The target is an SH2 domain from a protein of placental mammals, a fold best known for recognizing phosphorylated tyrosines. The site in question is made mostly of loops, with short stretches of helix and strand, and it mixes hydrophobic side chains with charged ones.

Target sequence: QDGSLLGQPWYSGNCDRRAVESALLRLQKDGAYTVRHSSGPQGSQPLTLAVLLRGHVFNVPIRRLDGGRHYALGREGKNHEELFSSVAAMIQHYAKHPLPLVDRHSGGRQLTCLLFPTKP

The starting design is a helical minibinder of 69 residues: MATRAEAERRYVRFIRRLREAGPDYPRVERLAARAMEVVARRPFDSPEDYEELLRILEAAERELRREAR

Co-folded model of the target and the binder:
């Protein structure tokens, strides 16, 4: 059962990308985050983690693998990416361990834990 | 002398306290960002790293106590 998503303070599945980004930008609290449905076609990337850091909203894909048995964060391309049994487990991990975020324009790397769950 | 395990335990405890305190403490959050940079170093494996992290956490904890009053 996916009750773990619906009851979570960080799940905003019915909110579209622009509404999520506007809500996070209004908060202006670094480490504020939510999980939303991805805006593109369905596939192996059904969800997106949105994180506010230093005035920018980072949208990090959550990939569903092995028929939904595992999840991975970010775009594919790392040799030893971490796999999670659930989105909730992934969120709990990055609540304690800094998540690297790469600015697509500058290529610069920033870090934050997932500090403040948001449900816009 | 500070150990990695000690520094990491203090870090995880502080991050939990920041999450519980909520987003109203921007000075504390800036210090937390500095702590995150130290703990994410590759490598993070020297006594100087552990001592730097502990100094930042001590300052952040002091600031959090002051702001919460």
């Amino acid at each position: 059962q996916d009750g773990s998503l619906l009851g979570q303070p960080w799940y905003s599945g019915n909110c579209d990308r622009r509404a999520v980004e506007s809500a996070l930008l209004r908060l202006q609290k670094d480490g504020a985050y939510t999980v939303r449905h991805s805006s593109g076609p369905q596939g192996s990337q059904p969800l997106t983690l949105a994180v506010l850091l230093r005035g920018h909203v980072f949208n990090v894909p959550i990939r569903r693998l092995d028929g939904g048995r595992h999840y991975a964060l970010g775009r594919e391309g790392k040799n030893h990416e971490e796999l999670f049994s659930s989105v909730a487990a992934m969120i709990q991990h990055y609540a304690k361990h800094p998540l690297p975020l790469v600015d697509r324009h500058s290529g610069g790397r920033q870090l934050t834990c997932l500090l403040f769950p948001t449900k816009p | 002398m500070a150990t990695r395990a000690e520094a990491e335990r203090r870090y995880v405890r502080f991050i939990r306290r920041l999450r519980e305190a909520g987003p109203d403490y921007p000075r504390v959050e800036r210090l937390a960002a500095r702590a995150m940079e130290v703990v994410a170093r590759r490598p993070f494996d020297s006594p100087e790293d552990y001592e730097e992290l502990l100094r930042i956490l001590e300052a952040a904890e002091r600031e959090l106590r002051r702001e919460a009053r």

At the outset, the binder's first helix lies against target A95, P98, C113 and L115. The loop that follows reaches target K29 and F116, and the second helix runs across target P98, L111 and their neighbors.

Each mutant is built from the best design so far, the parent, and compared with it. Edited residues always belong to the binder. All structures and binding outcomes here are computed predictions, with no experiment behind them.

The first mutant combines L18->A, V39->M and A40->L. In the parent, L18 touches target L115, V39 touches target P98, and A40 touches target L111. Is this mutant predicted to be a stronger binder than the parent?

Result: No, it is predicted to be weaker. No reliable bound structure emerges, so the blame can't be assigned. Lost hydrophobic contact at position 18 and crowding along the second helix are both plausible.

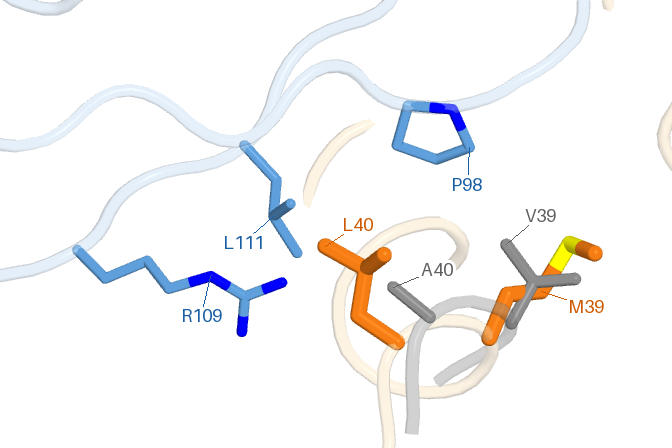
A40->L and V39->M are laid onto the parent's pose near target P98, R109 and L111, with old side chains in gray, new ones in orange and target residues in blue. Each close-up shows one of several predicted models, with close polar atoms joined by dashes; some don't hold up in repeat predictions, and the text doesn't count them.

D24->Q removes the charge from a loop residue that only grazes target K29. The claim is that this would impair recognition of the target. True?

Result: Not true; predicted recognition stays steady, and the parent is kept. Q24 finds no lasting partner, which suggests that this position contributes little.

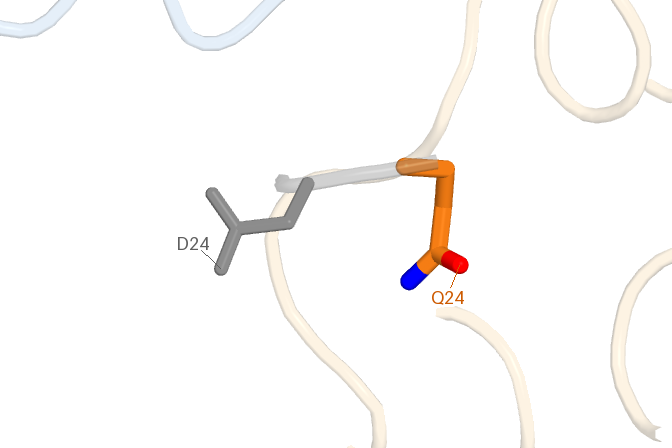
D24->Q is shown with the parent laid onto the mutant's pose and no target residue close enough to draw.

Y11->W enlarges an aromatic residue in the first helix that rests on target P98. True or false: this would boost the binder's predicted affinity?

Result: True, predicted affinity goes up greatly, and this mutant becomes the parent. W11 still rests on target P98 and adds a hydrogen bond to the backbone of target K96. Tryptophan likely suits the spot because it offers both a broad face for the proline ring and an NH for a backbone carbonyl. Nearby, binder I15 now touches target L115, and binder R19 hydrogen-bonds to that leucine's backbone.

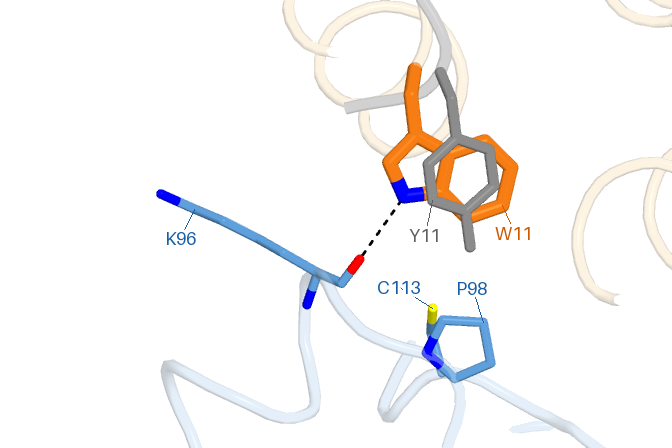
Y11->W is shown with target K96, P98 and C113.

Next come R19->L, G22->W and E37->V together. R19 holds target L115 by both packing and a hydrogen bond, and G22, in the loop, skims target F116. E37, in the second helix, forms a salt bridge with target R109 and touches target L111. Are these edits tolerated without loss of predicted affinity?

Result: No, much of the predicted affinity is lost, and the binder has no convincing placement. Leucine and valine cannot make the polar bonds of the side chains they replace, a possible cause, though this mutant can't separate the three edits.

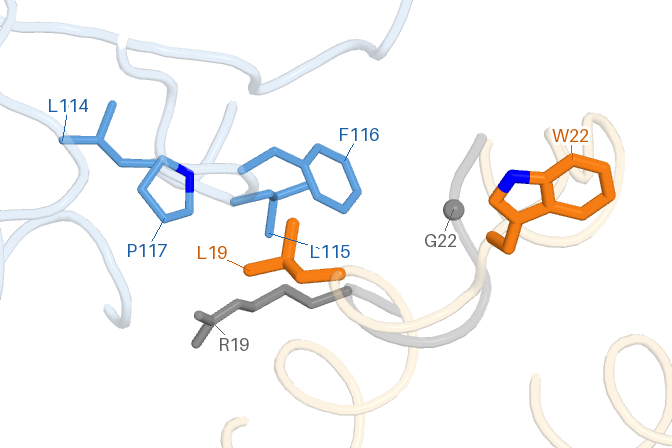
R19->L and G22->W are laid onto the parent's pose beside target L114, L115, F116 and P117.

L18->E puts a charge where the first helix meets target L115, while P23->M replaces a loop proline that leans on target K29. Is this mutant expected to bind more strongly than the parent?

Result: No, it is predicted to be far weaker. The binder shifts, E18 only brushes target L115 and F116, and M23 makes no stable contact. A carboxylate is probably a poor partner for this oily patch, and losing proline may also loosen the loop.

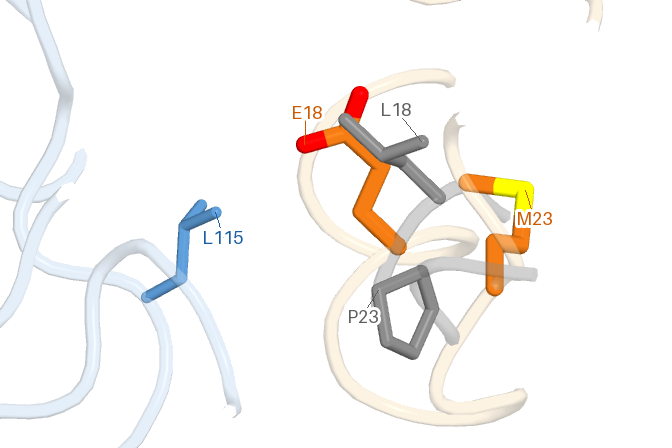
P23->M and L18->E are shown with target L115, the parent laid onto the mutant's pose.

R19->I, on its own, replaces the arginine that lies against target L115 and bonds to its backbone. Is it true that this would impair recognition?

Result: True, predicted recognition is badly impaired, leaving no trustworthy complex. Isoleucine is shorter, branched and uncharged, and hydrophobicity alone apparently can't stand in for arginine's long arm and polar tip.

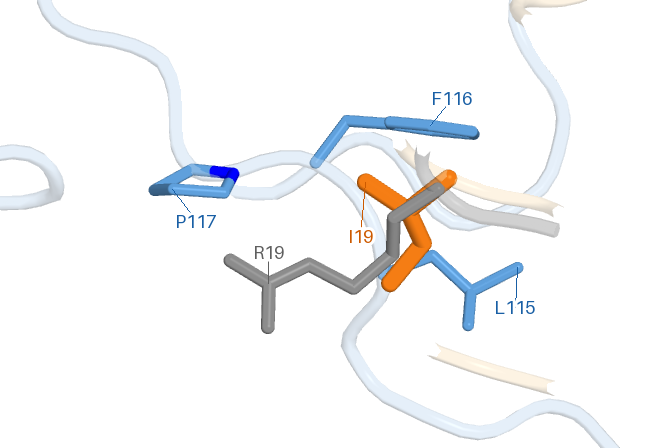
R19->I is laid onto the parent's pose near target L115, F116 and P117.

W11->M puts a flexible chain in place of the ring that covers target P98 and bonds to the backbone of target K96. True or false: predicted affinity would rise?

Result: False; predicted affinity falls steeply, and no clear binding mode remains. Methionine has neither the flat face nor the hydrogen bond donor, which supports the idea that W11 is an anchor.

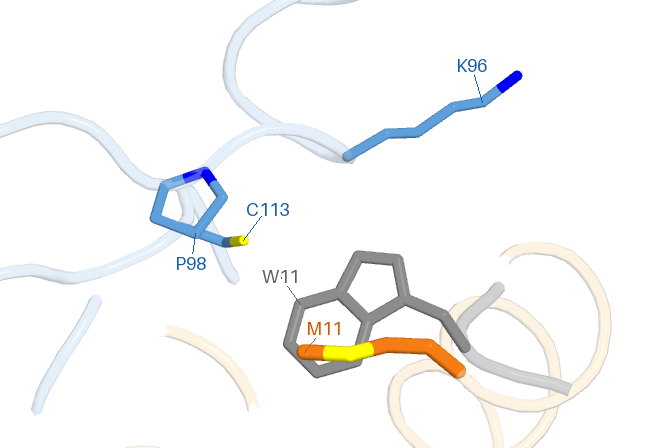
W11->M is laid onto the parent's pose near target K96, P98 and C113.

E29->D shortens an acidic residue in the second helix that sits near another negative charge, target D30. Is it tolerated without loss of predicted affinity?

Result: Yes, with predicted affinity about unchanged, so the parent stays. D29 has no persistent contact with the target. Separating the like charges brings no evident gain, so their repulsion is probably minor.

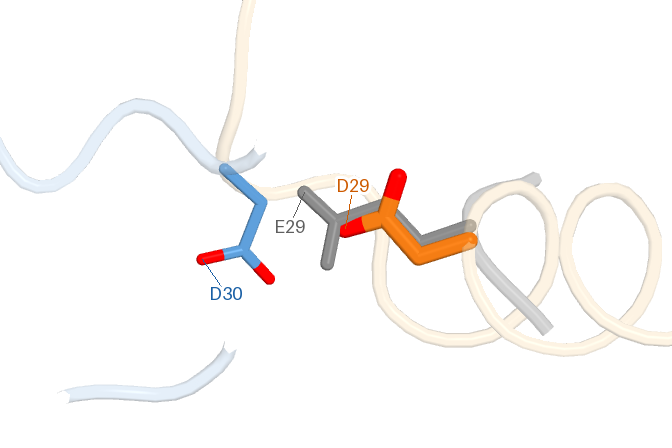
E29->D is shown with target D30.

I15->F and G22->V both add bulk. I15, in the first helix, sits against target L115, and G22 just reaches target F116. Does the pair make a stronger predicted binder than the parent?

Result: No, a far weaker one in the prediction, with no dependable structure to inspect. Phenylalanine may be too large for its space, or valine may strain the loop, but neither edit is tested alone.

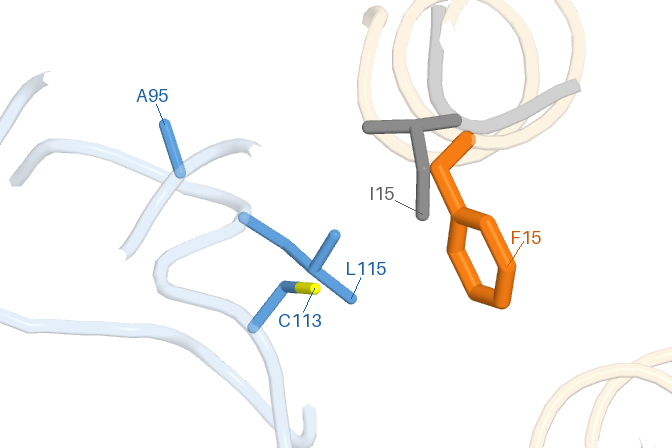
I15->F is laid onto the parent's pose near target A95, C113 and L115.

E37->M replaces the glutamate that pairs with target R109 and lies along target L111. The claim is that recognition would suffer. True?

Result: True, predicted recognition is impaired. M37 keeps the contact with target L111, and binder A40 gains one with target P98, but the salt bridge is gone. The charge pair seems to be worth more than the added hydrophobic surface.

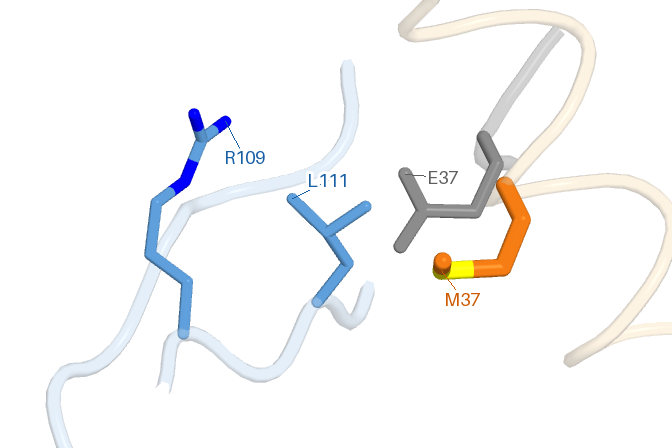
E37->M is shown with target R109 and L111.

Now take R19->D, A33->F and A40->L. R19 grips target L115, A33 in the second helix has no regular partner, and A40 touches target L111. True or false: together they would boost predicted affinity?

Result: False; predicted affinity stays level, and the parent is retained. The binder does move, however. D19 loses touch with the target, F33 meets target D30 and L53, and L40 spreads over target P98, L111, T112 and C113. The new packing on the second helix may offset the loss at position 19.

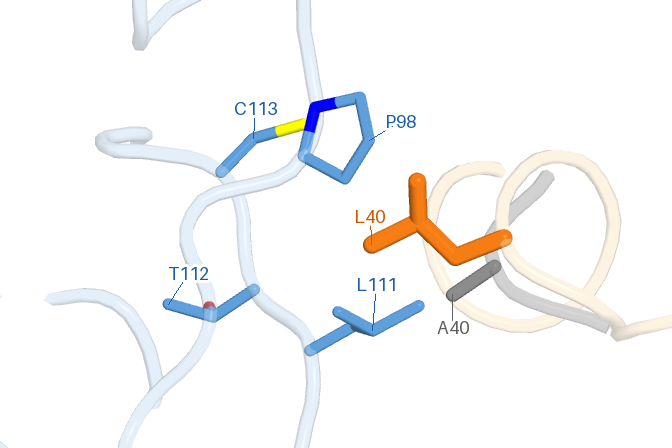
A40->L is shown with target P98, L111, T112 and C113, the parent laid onto the mutant's pose.

M36->N alters a second-helix residue nestled among target P98, L111, T112 and C113. Is it tolerated without loss of predicted affinity?

Result: No, the predicted loss is large, and the binder finds no definite seat. This largely nonpolar patch likely needs methionine's long, greasy chain, and a short polar amide would leave it unfilled.

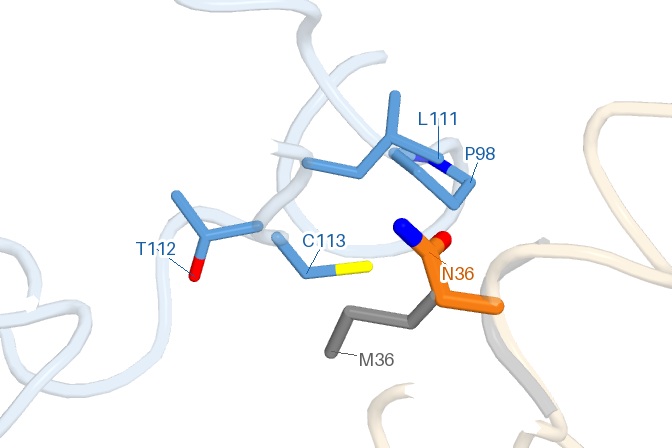
M36->N is laid onto the parent's pose among target P98, L111, T112 and C113.

R19->N offers a small amide where arginine contacts both the side chain and the backbone of target L115. Is this mutant predicted to bind more strongly than the parent?

Result: No, predicted binding is far weaker, with no credible complex. Asparagine can donate hydrogen bonds, but it probably lacks the reach to replace arginine here.

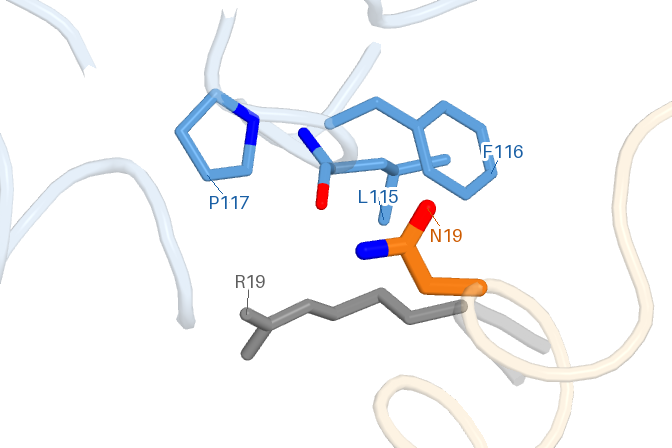
R19->N is laid onto the parent's pose near target L115, F116 and P117.

R19->V places a compact hydrophobic residue at that same contact with target L115. Is it true that recognition would be impaired?

Result: True, and severely so in the prediction, which leaves the binder's position uncertain. Valine shares isoleucine's short reach and lack of charge, and its branching is also less favorable in a helix.

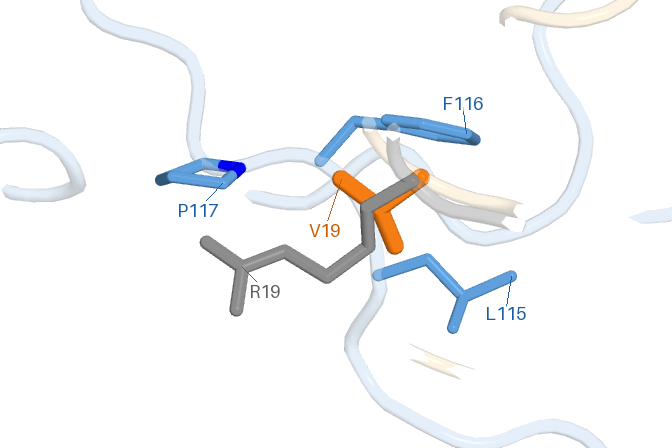
R19->V is laid onto the parent's pose beside target L115, F116 and P117.

A33->G removes a methyl group that has no consistent contact with the target. True or false: this would boost predicted affinity?

Result: False; predicted affinity stays level, and the edit is not kept. G33 is just as detached as the alanine, so the interface seems to have little use for that methyl.

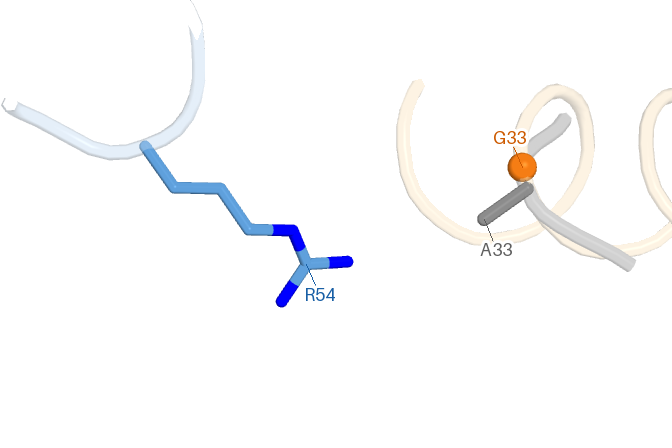
A33->G is shown with target R54.

R19->G and E37->L change two charged residues, the first bonded to the backbone of target L115, the second paired with target R109 and touching target L111. Are they tolerated without loss of predicted affinity?

Result: No, predicted affinity drops sharply, and no bound arrangement can be trusted. Both edits may contribute, since other uncharged replacements at each position do harm on their own.

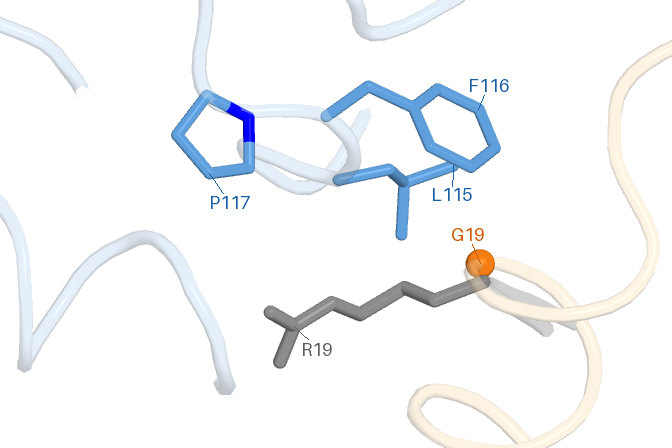
R19->G is laid onto the parent's pose near target L115, F116 and P117.

A21->S and G22->Y sit side by side in the loop. A21 has no settled contact, and G22 makes only a glancing one with target F116. Is this mutant a stronger predicted binder than the parent?

Result: Yes, it is predicted to be stronger, and it becomes the parent. The binder shifts, and its P23 lets go of target K29. Y22 lies against target K29 and F116 and hydrogen-bonds to the backbone of target Q28. S21 stays out of contact, so tyrosine's ring and hydroxyl are the likelier source of the gain, although the edits are not tested separately.

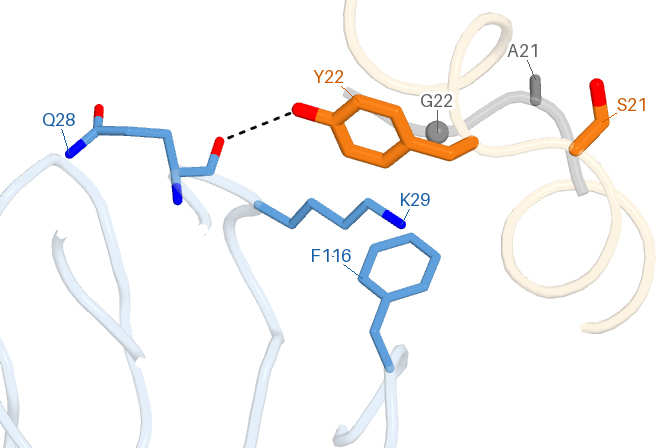
G22->Y and A21->S are shown with target Q28, K29 and F116.

R19->K, D24->Q and E29->K come as a set. In this parent, R19 still touches target L115 and bonds to its backbone, and D24 has no firm contact. Binder E29 lies near target D30 and forms a salt bridge with target R54. The claim is that these edits would impair recognition. True?

Result: Not true; predicted recognition improves, and all three edits are kept. K19 stays against target L115 without the hydrogen bond, so that bond is dispensable in this setting. Neither Q24 nor the binder's new K29 holds a target contact, while binder Y22 now touches target D30 and bonds to its backbone. Less negative charge near target D30 may help the loop settle, but the contacts don't reveal which edit is responsible.

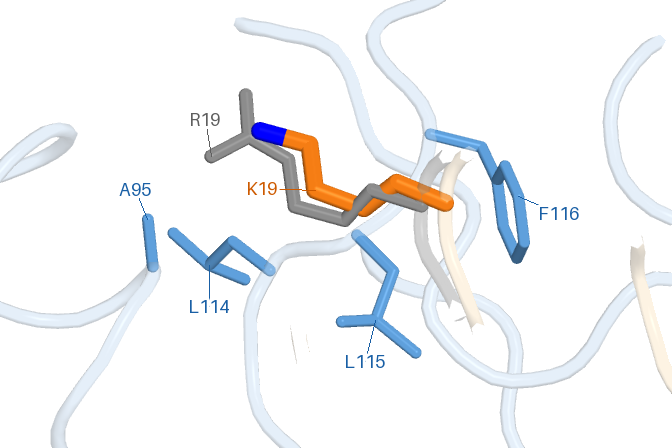
R19->K is shown with target A95, L114, L115 and F116.

That mutant is the best design overall. It carries Y11->W, R19->K, A21->S, G22->Y, D24->Q and E29->K, and it is predicted to bind far better than the starting design, through a confidently modelled interface.

Final sequence: MATRAEAERRWVRFIRRLKESYPQYPRVKRLAARAMEVVARRPFDSPEDYEELLRILEAAERELRREAR

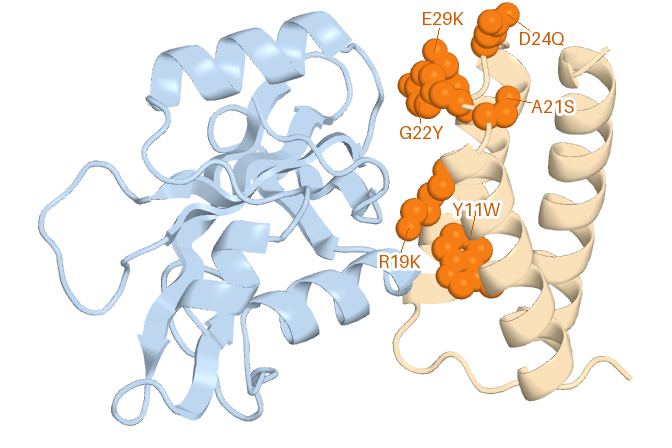
The whole final complex is shown with the target in pale blue, the binder in pale orange and the side chains that differ from the start as orange spheres.

So what does this target want? The predictions favor a hydrophobic center flanked by aromatic residues that can also hydrogen-bond to the target's backbone. One is tryptophan at binder position 11, over target P98 and bonded to target K96. The other, seen only alongside S21, is tyrosine at position 22, against target K29, D30 and F116.

Between them, the predictions favor nonpolar side chains: binder I15 and L18 on target L115, a long methionine at 36 among target P98 and L111 to C113, and V39 and A40 beside it. Position 19 does best with a long, positively charged residue, arginine or lysine. Position 37 prefers glutamate, which can pair with target R109, over methionine. Positions 24, 29 and 33 are more forgiving.

The predictions argue against giving up the ring at 11, putting a short polar residue at 36, or placing a shorter, uncharged residue at 19. Aspartate at 19 breaks even only in a shifted pose with new packing elsewhere. Extra bulk at 15 and a small or charged residue at 18 also look risky, though that evidence comes only from combined edits.